# Designing a nanobody against the anti-sigma F factor antagonist

The target is the anti-sigma F factor antagonist from Bacillota: MEIELKLVRKNLIVRLKGELDHHTASCFREEVEREFEKEIAQNLVLNLGELTFMDSSGLGVILGRYRRITEKGGKVVVTNMQPQVERLYSLSGLQKIIPHYRREEEALRNL

The starting nanobody, numbered sequentially along its chain: EVQLVESGGGLVQAGGSLRLSCAASGSTDNLYNSRWYRQAPGKQRELVASIILNLYIDYVDSVKGRFTISRDNAENTLYLQMNSLKPEDTAVYYCWDRDGGLYGRSYWGQGTQVTVSS

The predicted pose of the binder on its target:
Amino acid sequence: MEIELKLVRKNLIVRLKGELDHHTASCFREEVEREFEKEIAQNLVLNLGELTFMDSSGLGVILGRYRRITEKGGKVVVTNMQPQVERLYSLSGLQKIIPHYRREEEALRNL
Amino acid sequence: EVQLVESGGGLVQAGGSLRLSCAASGSTDNLYNSRWYRQAPGKQRELVASIILNLYIDYVDSVKGRFTISRDNAENTLYLQMNSLKPEDTAVYYCWDRDGGLYGRSYWGQGTQVTVSS
């Protein structure tokens, strides 16, 4: 799994490529935690545009980030989901608490 | 607006059980993120249990296997079943809920006292 990080004001943009599963979830968690420990980022924009696979471990780590970030008053959004990932996301119900957008720009306008 | 009211606290002997309830009223149709907190005298309020979407459930280590969080969406009521209670569980227990959506608000109940005697 490849992770790209970009800080835009108080928004940490995280772009994932490959798979988010039980093998890769801890790497994603650690990278995001490291950036938030710098106390600049408040919000997470999770771009899944190049994520081809996600399982229940991936959903769990996203929810774990949501809990940590919202405890500190931040917000979490997801963007660019491919259909197979979006289907899993919708079945989980996460869209009820973590909004999703087609593009990063749209997400940023809502932050 | 959402109002949260806890009930079910009381005095119980060690090893006993209590079931706490938190009834939500008002604009309750987006309450998908619920928690129980507790605060012992002289201590900071601590998270006890959380439930999101009736699926993602987490507990503080000291209560795992003894406490069970659940939510009845039809009754808009959050529960905490507390079994095998210990004197160190003595605290005021608070429910907490958050609106769904990006800019949702958080709400607190006023608390219910739980006292566990040895």

All structures and binding changes here are computational predictions, not experimental observations.

## The binder's CDR3 and CDR1

What do G101N and L102F, both in CDR3, do to the starting design, our first reference?

Prediction: The effect is negative. In the reference, G101 grazes target K96, while L102 rests against target K75, P99, N110 and L111. The variant cannot be placed reliably, so either larger side chain could be responsible.

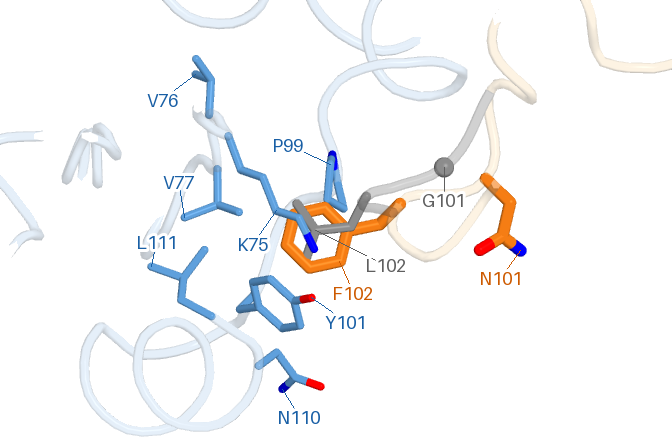
L102F and G101N near target K75, P99 and N110, with old side chains gray, new ones orange and target residues blue. Here and below, any dashes link polar atoms that lie close in one sampled model; the discussion ignores those that don't recur across predictions.

How about Y32V and N33M in CDR1, with I52Y in CDR2?

Prediction: This variant is less likely to bind, by the model, and its pose is uncertain. Y32 lies against target K96 and I97, N33 skims target Y66, and I52 meets target L63 and Y66. Reshaping all three may spoil the fit to this largely nonpolar patch.

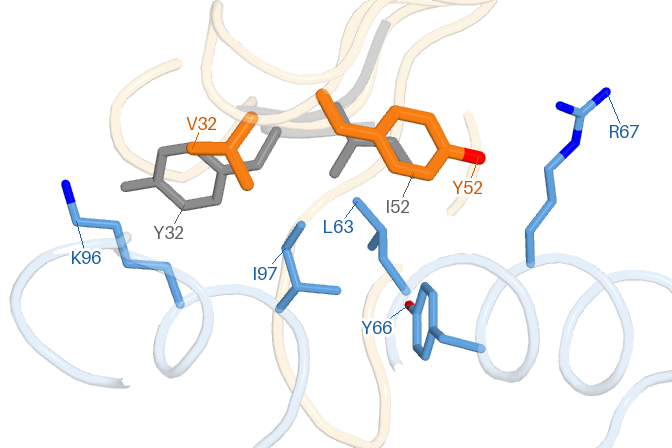
I52Y and Y32V with target L63, Y66, K96 and I97.

What follows from D29S alone, in CDR1?

Prediction: The edit is predicted to boost binding greatly, and the variant becomes the reference. Neither aspartate nor serine touches the target consistently. Elsewhere, I52 gains target I97, L55 reaches target L59, and Y56 forms a hydrogen bond to target R67. The effect seems indirect, perhaps through loop shape or the removal of a negative charge.

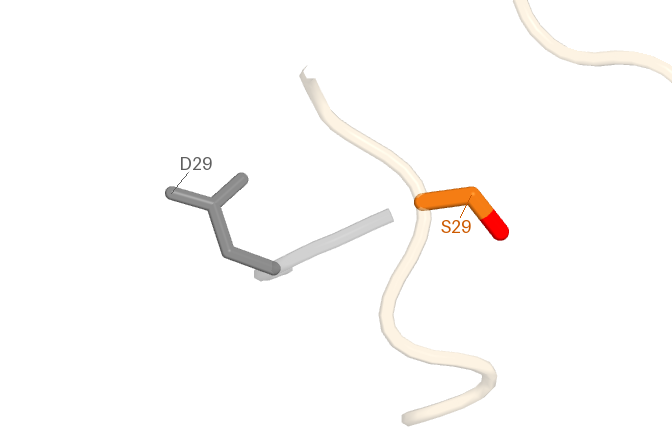
D29S, with the old binder laid onto the new pose and no target residue close enough to draw.

## The CDR2 loop and its neighbors

What if L53F in CDR2 joins D99N and G100L in CDR3?

Prediction: The effect is strongly negative, and no dependable pose emerges. L53 nestles against target G93, L94 and I97, where a rigid ring may fit poorly. D99 has no lasting contact and G100 only brushes target K96 and I97, but their replacements could disturb the loop.

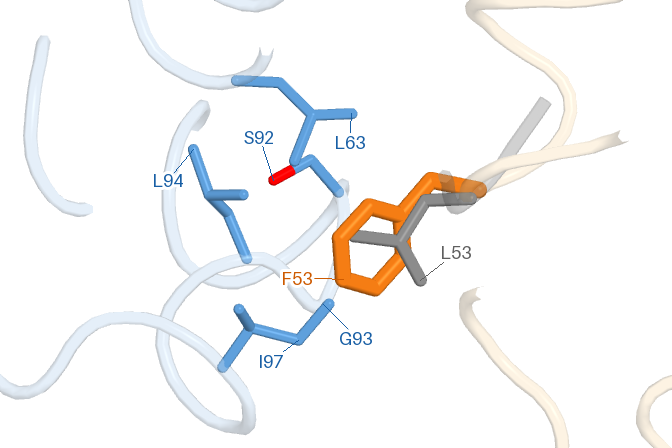
L53F beside target G93, L94 and I97.

How does the binder respond to Y56R in CDR2 with G101L in CDR3?

Prediction: The pair is predicted to impair binding severely, leaving the placement unresolved. Y56 covers target L63, G64 and R67, so arginine there could face a like charge. G101 forms a backbone hydrogen bond with target I97, an approach that leucine might obstruct.

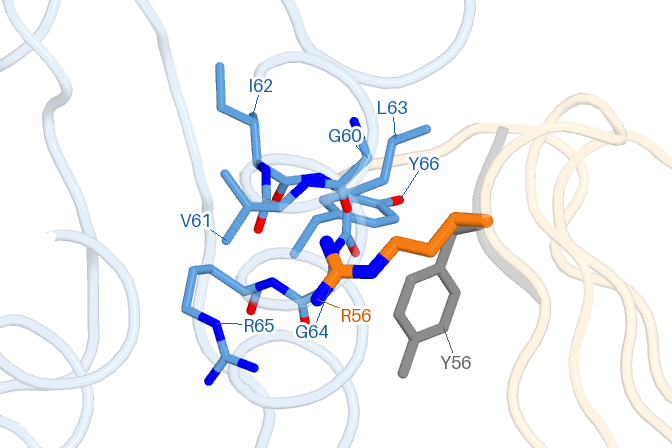
Y56R near target L63 and G64, with the variant laid onto the earlier pose.

Does pairing N33Y in CDR1 with L102G in CDR3 help or hurt?

Prediction: By the model, this variant is far less likely to bind. Y33 presses on target Y66, which N33 only skimmed, and Y103 gains contacts. G102 makes a backbone hydrogen bond with target K96 but gives up leucine's packing on target K75, V77, P99, N110 and L111. G101's bond to target I97 and L55's contact with target L59 also disappear. The lost nonpolar burial plausibly outweighs the gains.

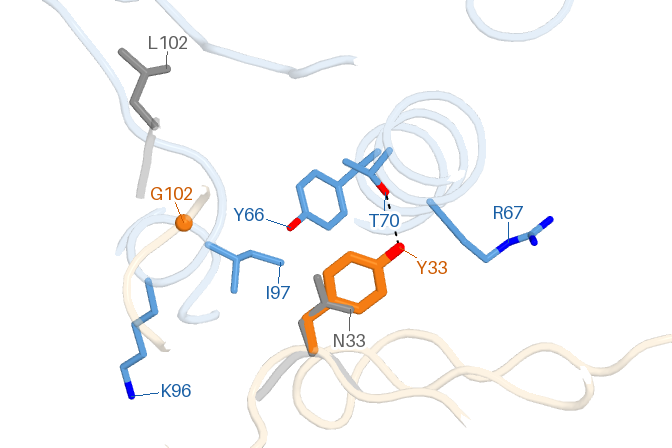
L102G and N33Y near target Y66, K96 and I97, with the old binder laid onto the new pose.

What comes of R35M in CDR1 together with L55R in CDR2?

Prediction: A large negative effect is predicted, with no trustworthy pose. R35 only fringes target R67, T70 and E71, whereas L55 sits against target L59 and L63. Placing a charge among those leucines is a likely cost, though the edits are not separated.

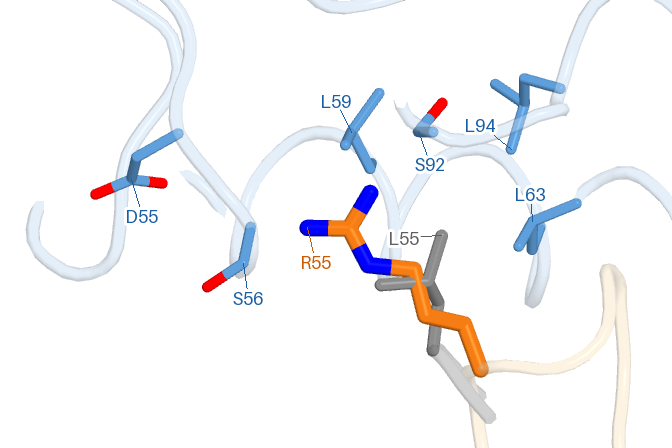
L55R near target L59 and L63, with the variant laid onto the earlier pose.

And S50N in CDR2, with G101D and L102I in CDR3?

Prediction: These edits are predicted to diminish binding sharply, and the model settles on no pose. S50 has little contact with target R67. Losing glycine may hinder the backbone pairing with target I97, and isoleucine branches closer to the backbone than leucine, which could alter the fit near target P99.

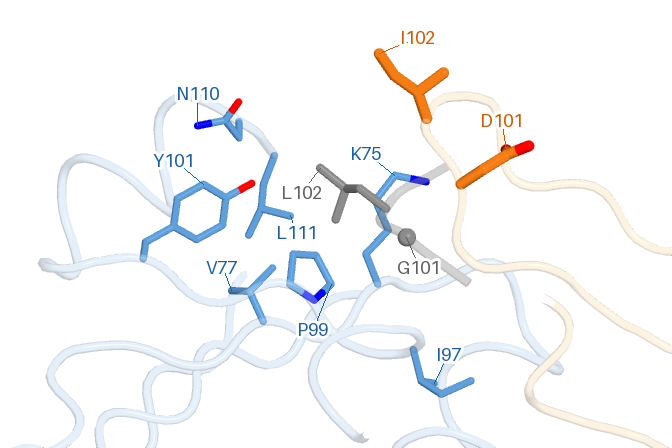
L102I and G101D near target K75, I97 and P99, with the variant laid onto the earlier pose.

## Around target L63 and R67

What happens with one edit in each CDR: Y32A, L55I and Y103H?

Prediction: The predicted effect is about neutral, and the reference stays. A32 still touches target K96 but lacks tyrosine's hydrogen bond, and I55 keeps target L59 and L63. H103 loosens from target K75 and drops the bond to target N110's backbone. G101's backbone partner shifts from target I97 to K96. Neither tyrosine appears indispensable in this combination.

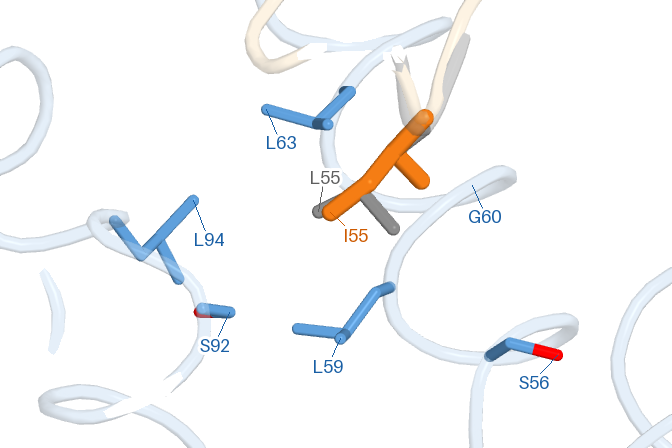
L55I beside target L59 and L63.

How does CDR2 take S50Y, L55D and Y56F together?

Prediction: The variant is much less likely to bind, by the model, and has no convincing pose. Aspartate puts a charge where L55 meets target L59 and L63, and phenylalanine lacks the hydroxyl Y56 can offer target R67. Y50 adds bulk near that arginine, but its share is unclear.

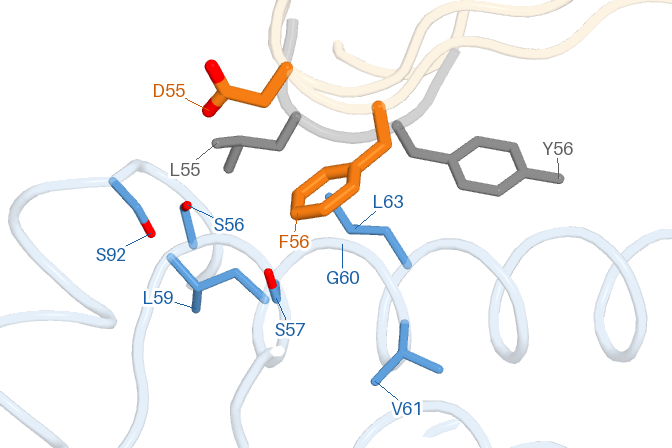
Y56F and L55D near target L59, G60 and L63, with the variant laid onto the earlier pose.

What does S50W in CDR2 do on its own?

Prediction: It is predicted to impair binding. Tryptophan leans on target R67, which serine hardly reached. Although aromatic rings often pair well with arginine, the added contact brings no benefit here, and the contacts do not explain the loss.

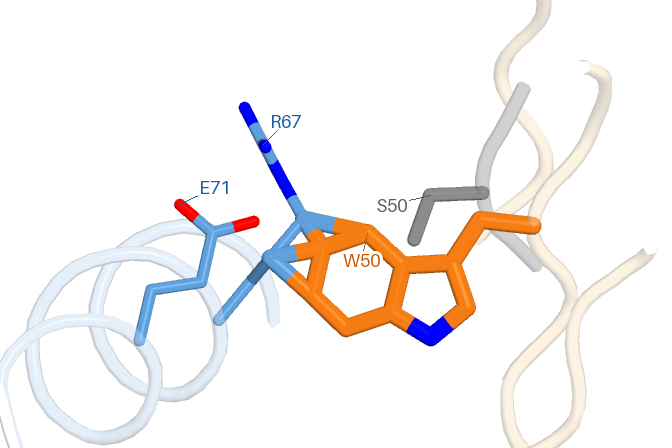
S50W with target R67 and E71.

What about L55I in CDR2 with R98K in CDR3?

Prediction: The effect is positive, and both edits enter the reference. I55 meets target L59 and L63 as leucine did, and K98, like arginine, only grazes target Y66. Both preserve the side chain's chemistry. Subtle fit may matter, but the contacts show no reason for the gain.

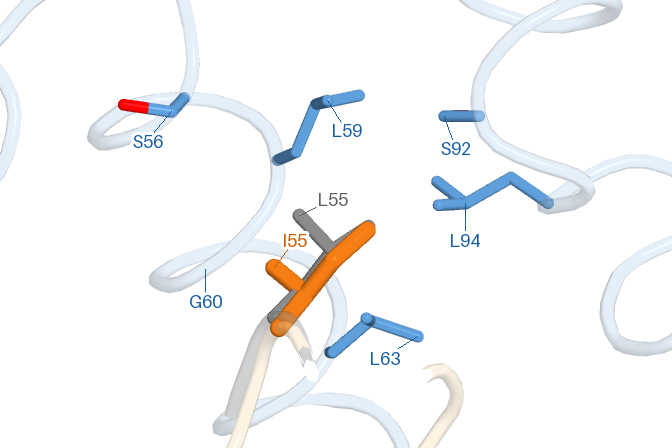
L55I with target L59, L63 and L94.

Where do S50D and D58S in CDR2 lead when combined with G101N in CDR3?

Prediction: They are predicted to diminish binding greatly. The salt bridge to target R67 moves from D58 to D50, and binder R35 ends up near that like charge. N101 touches target I97 and bonds to target Q95's backbone, but glycine's backbone pairing is gone. L102 also loses target N110 and its backbone bond to target K75. The new polar contacts apparently cannot replace the old arrangement.

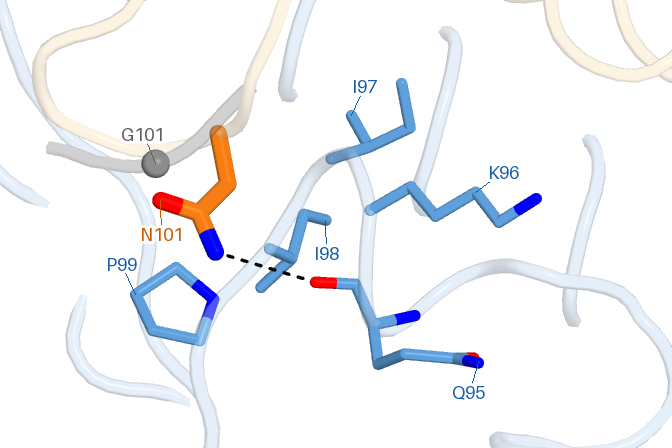
G101N beside target Q95, K96 and I97.

## The target's Y66, I97 and K75 surface

How do S50E and I52W fare in CDR2?

Prediction: The effect is strongly negative, with the binder's position left uncertain. Glutamate could in principle pair with target R67, which S50 just brushes. However, I52 fits among target L63, Y66 and I97, where tryptophan may be too large.

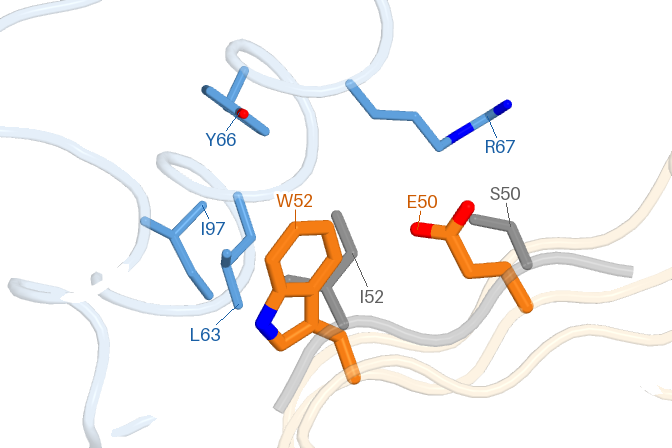
I52W and S50E near target L63, Y66, R67 and I97.

What if N33V in CDR1 accompanies I52Y in CDR2?

Prediction: The model makes this variant far less likely to bind. V33 sits more closely against target Y66 and I97 than asparagine did. Y52 keeps target Y66 and reaches R67 but abandons L63 and I97. Each variant with a ring at 52 has fared worse, suggesting a preference for isoleucine, although none changes that position alone.

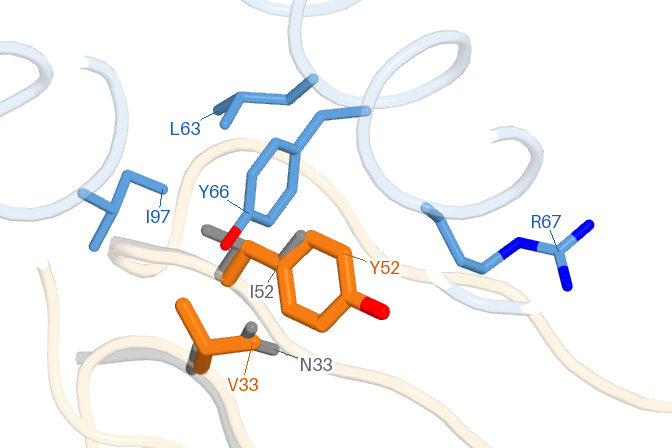
I52Y and N33V with target L63, Y66, R67 and I97.

What is the effect of Y103T alone, in CDR3?

Prediction: It is predicted to impair binding badly, and no reliable pose remains. Y103 lies against target K75 and bonds to target N110's backbone. Yet the earlier H103 variant largely gave up those contacts without harm. Threonine's branched shape or lack of a ring may therefore matter more, perhaps to the loop's conformation.

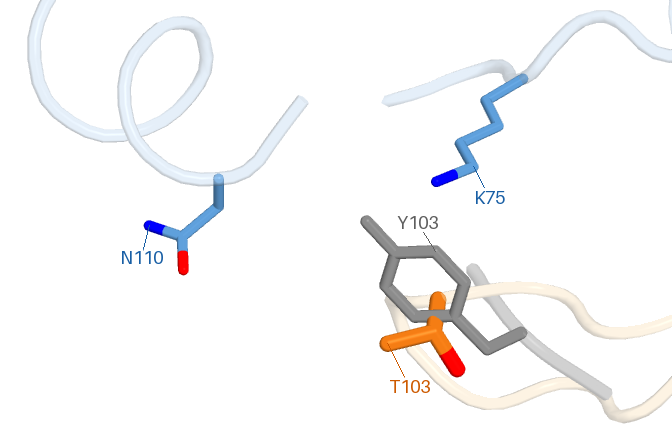
Y103T near target K75 and N110.

How do Y32L and N33D in CDR1 work with D99E in CDR3?

Prediction: The trio is predicted to improve binding and is carried into the reference. L32 trades tyrosine's hydrogen bond to target K96 for packing on both K96 and I97. D33 stays marginal near target Y66 and I97, and E99 makes no lasting contact. R35 and framework L47 now lean on target R67, and R35 bonds to target T70. These gains may offset I55 leaving target L59 and Y56 losing its bond to target R67, but no single edit can be credited.

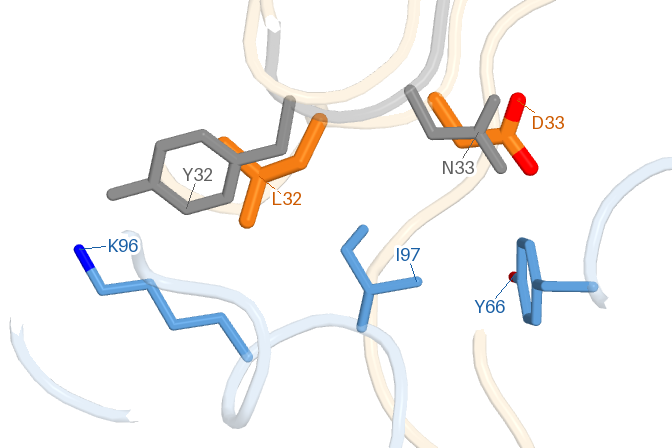
Y32L and N33D with target Y66, K96 and I97.

What does S50Y in CDR2 do by itself?

Prediction: Predicted binding is essentially unchanged, so the edit is not kept. Tyrosine rests on target R67, as serine now does too. D33 gains target Y66 and Y37 gains target E71, while L32 loses target K96, I52 loses target R67 and I55 loses target L63. The exchanges seem to cancel.

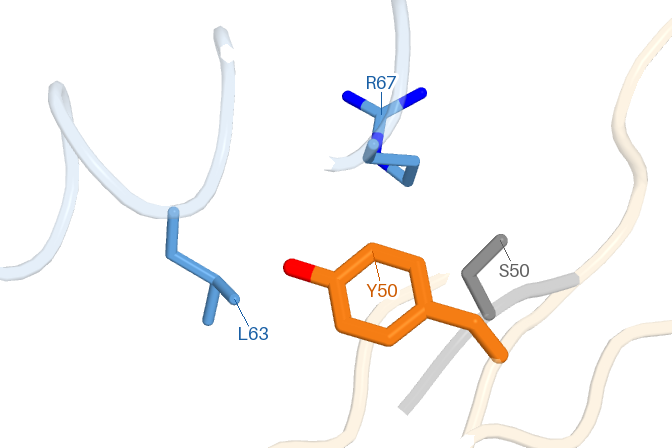
S50Y with target L63 and R67.

## What the target wants

The best design carries D29S, Y32L, N33D, L55I, R98K and D99E. It has a confidently modelled interface and is predicted to bind far better than the start.

Its sequence: EVQLVESGGGLVQAGGSLRLSCAASGSTSNLLDSRWYRQAPGKQRELVASIILNIYIDYVDSVKGRFTISRDNAENTLYLQMNSLKPEDTAVYYCWDKEGGLYGRSYWGQGTQVTVSS

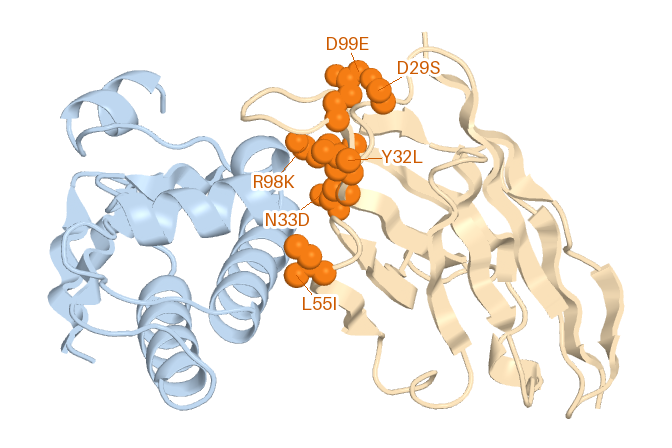
The final complex, with the target pale blue, the binder pale orange and side chains that differ from the start as orange spheres.

The predictions favor aliphatic side chains at binder positions 32, 52, 53 and 55, covering target L63, Y66, L94, K96 and I97. Around target R67, they favor keeping Y56 and the D58 salt bridge, supported by R35 and L47. Serine suffices at binder position 50, and serine is preferred to aspartate at 29, away from direct contact.

In CDR3, they favor glycine at 101 for backbone pairing near target K96 and I97, and leucine at 102 against target K75, V77, P99, N110 and L111. Tyrosine is worth keeping at 103, despite having no steady contact in the final model.

On their own, W50 and T103 are predicted to impair binding. On the weaker evidence of combined edits, the predictions also argue against rings at 52 or 53, charges at 55, and replacing Y56, G101 or L102.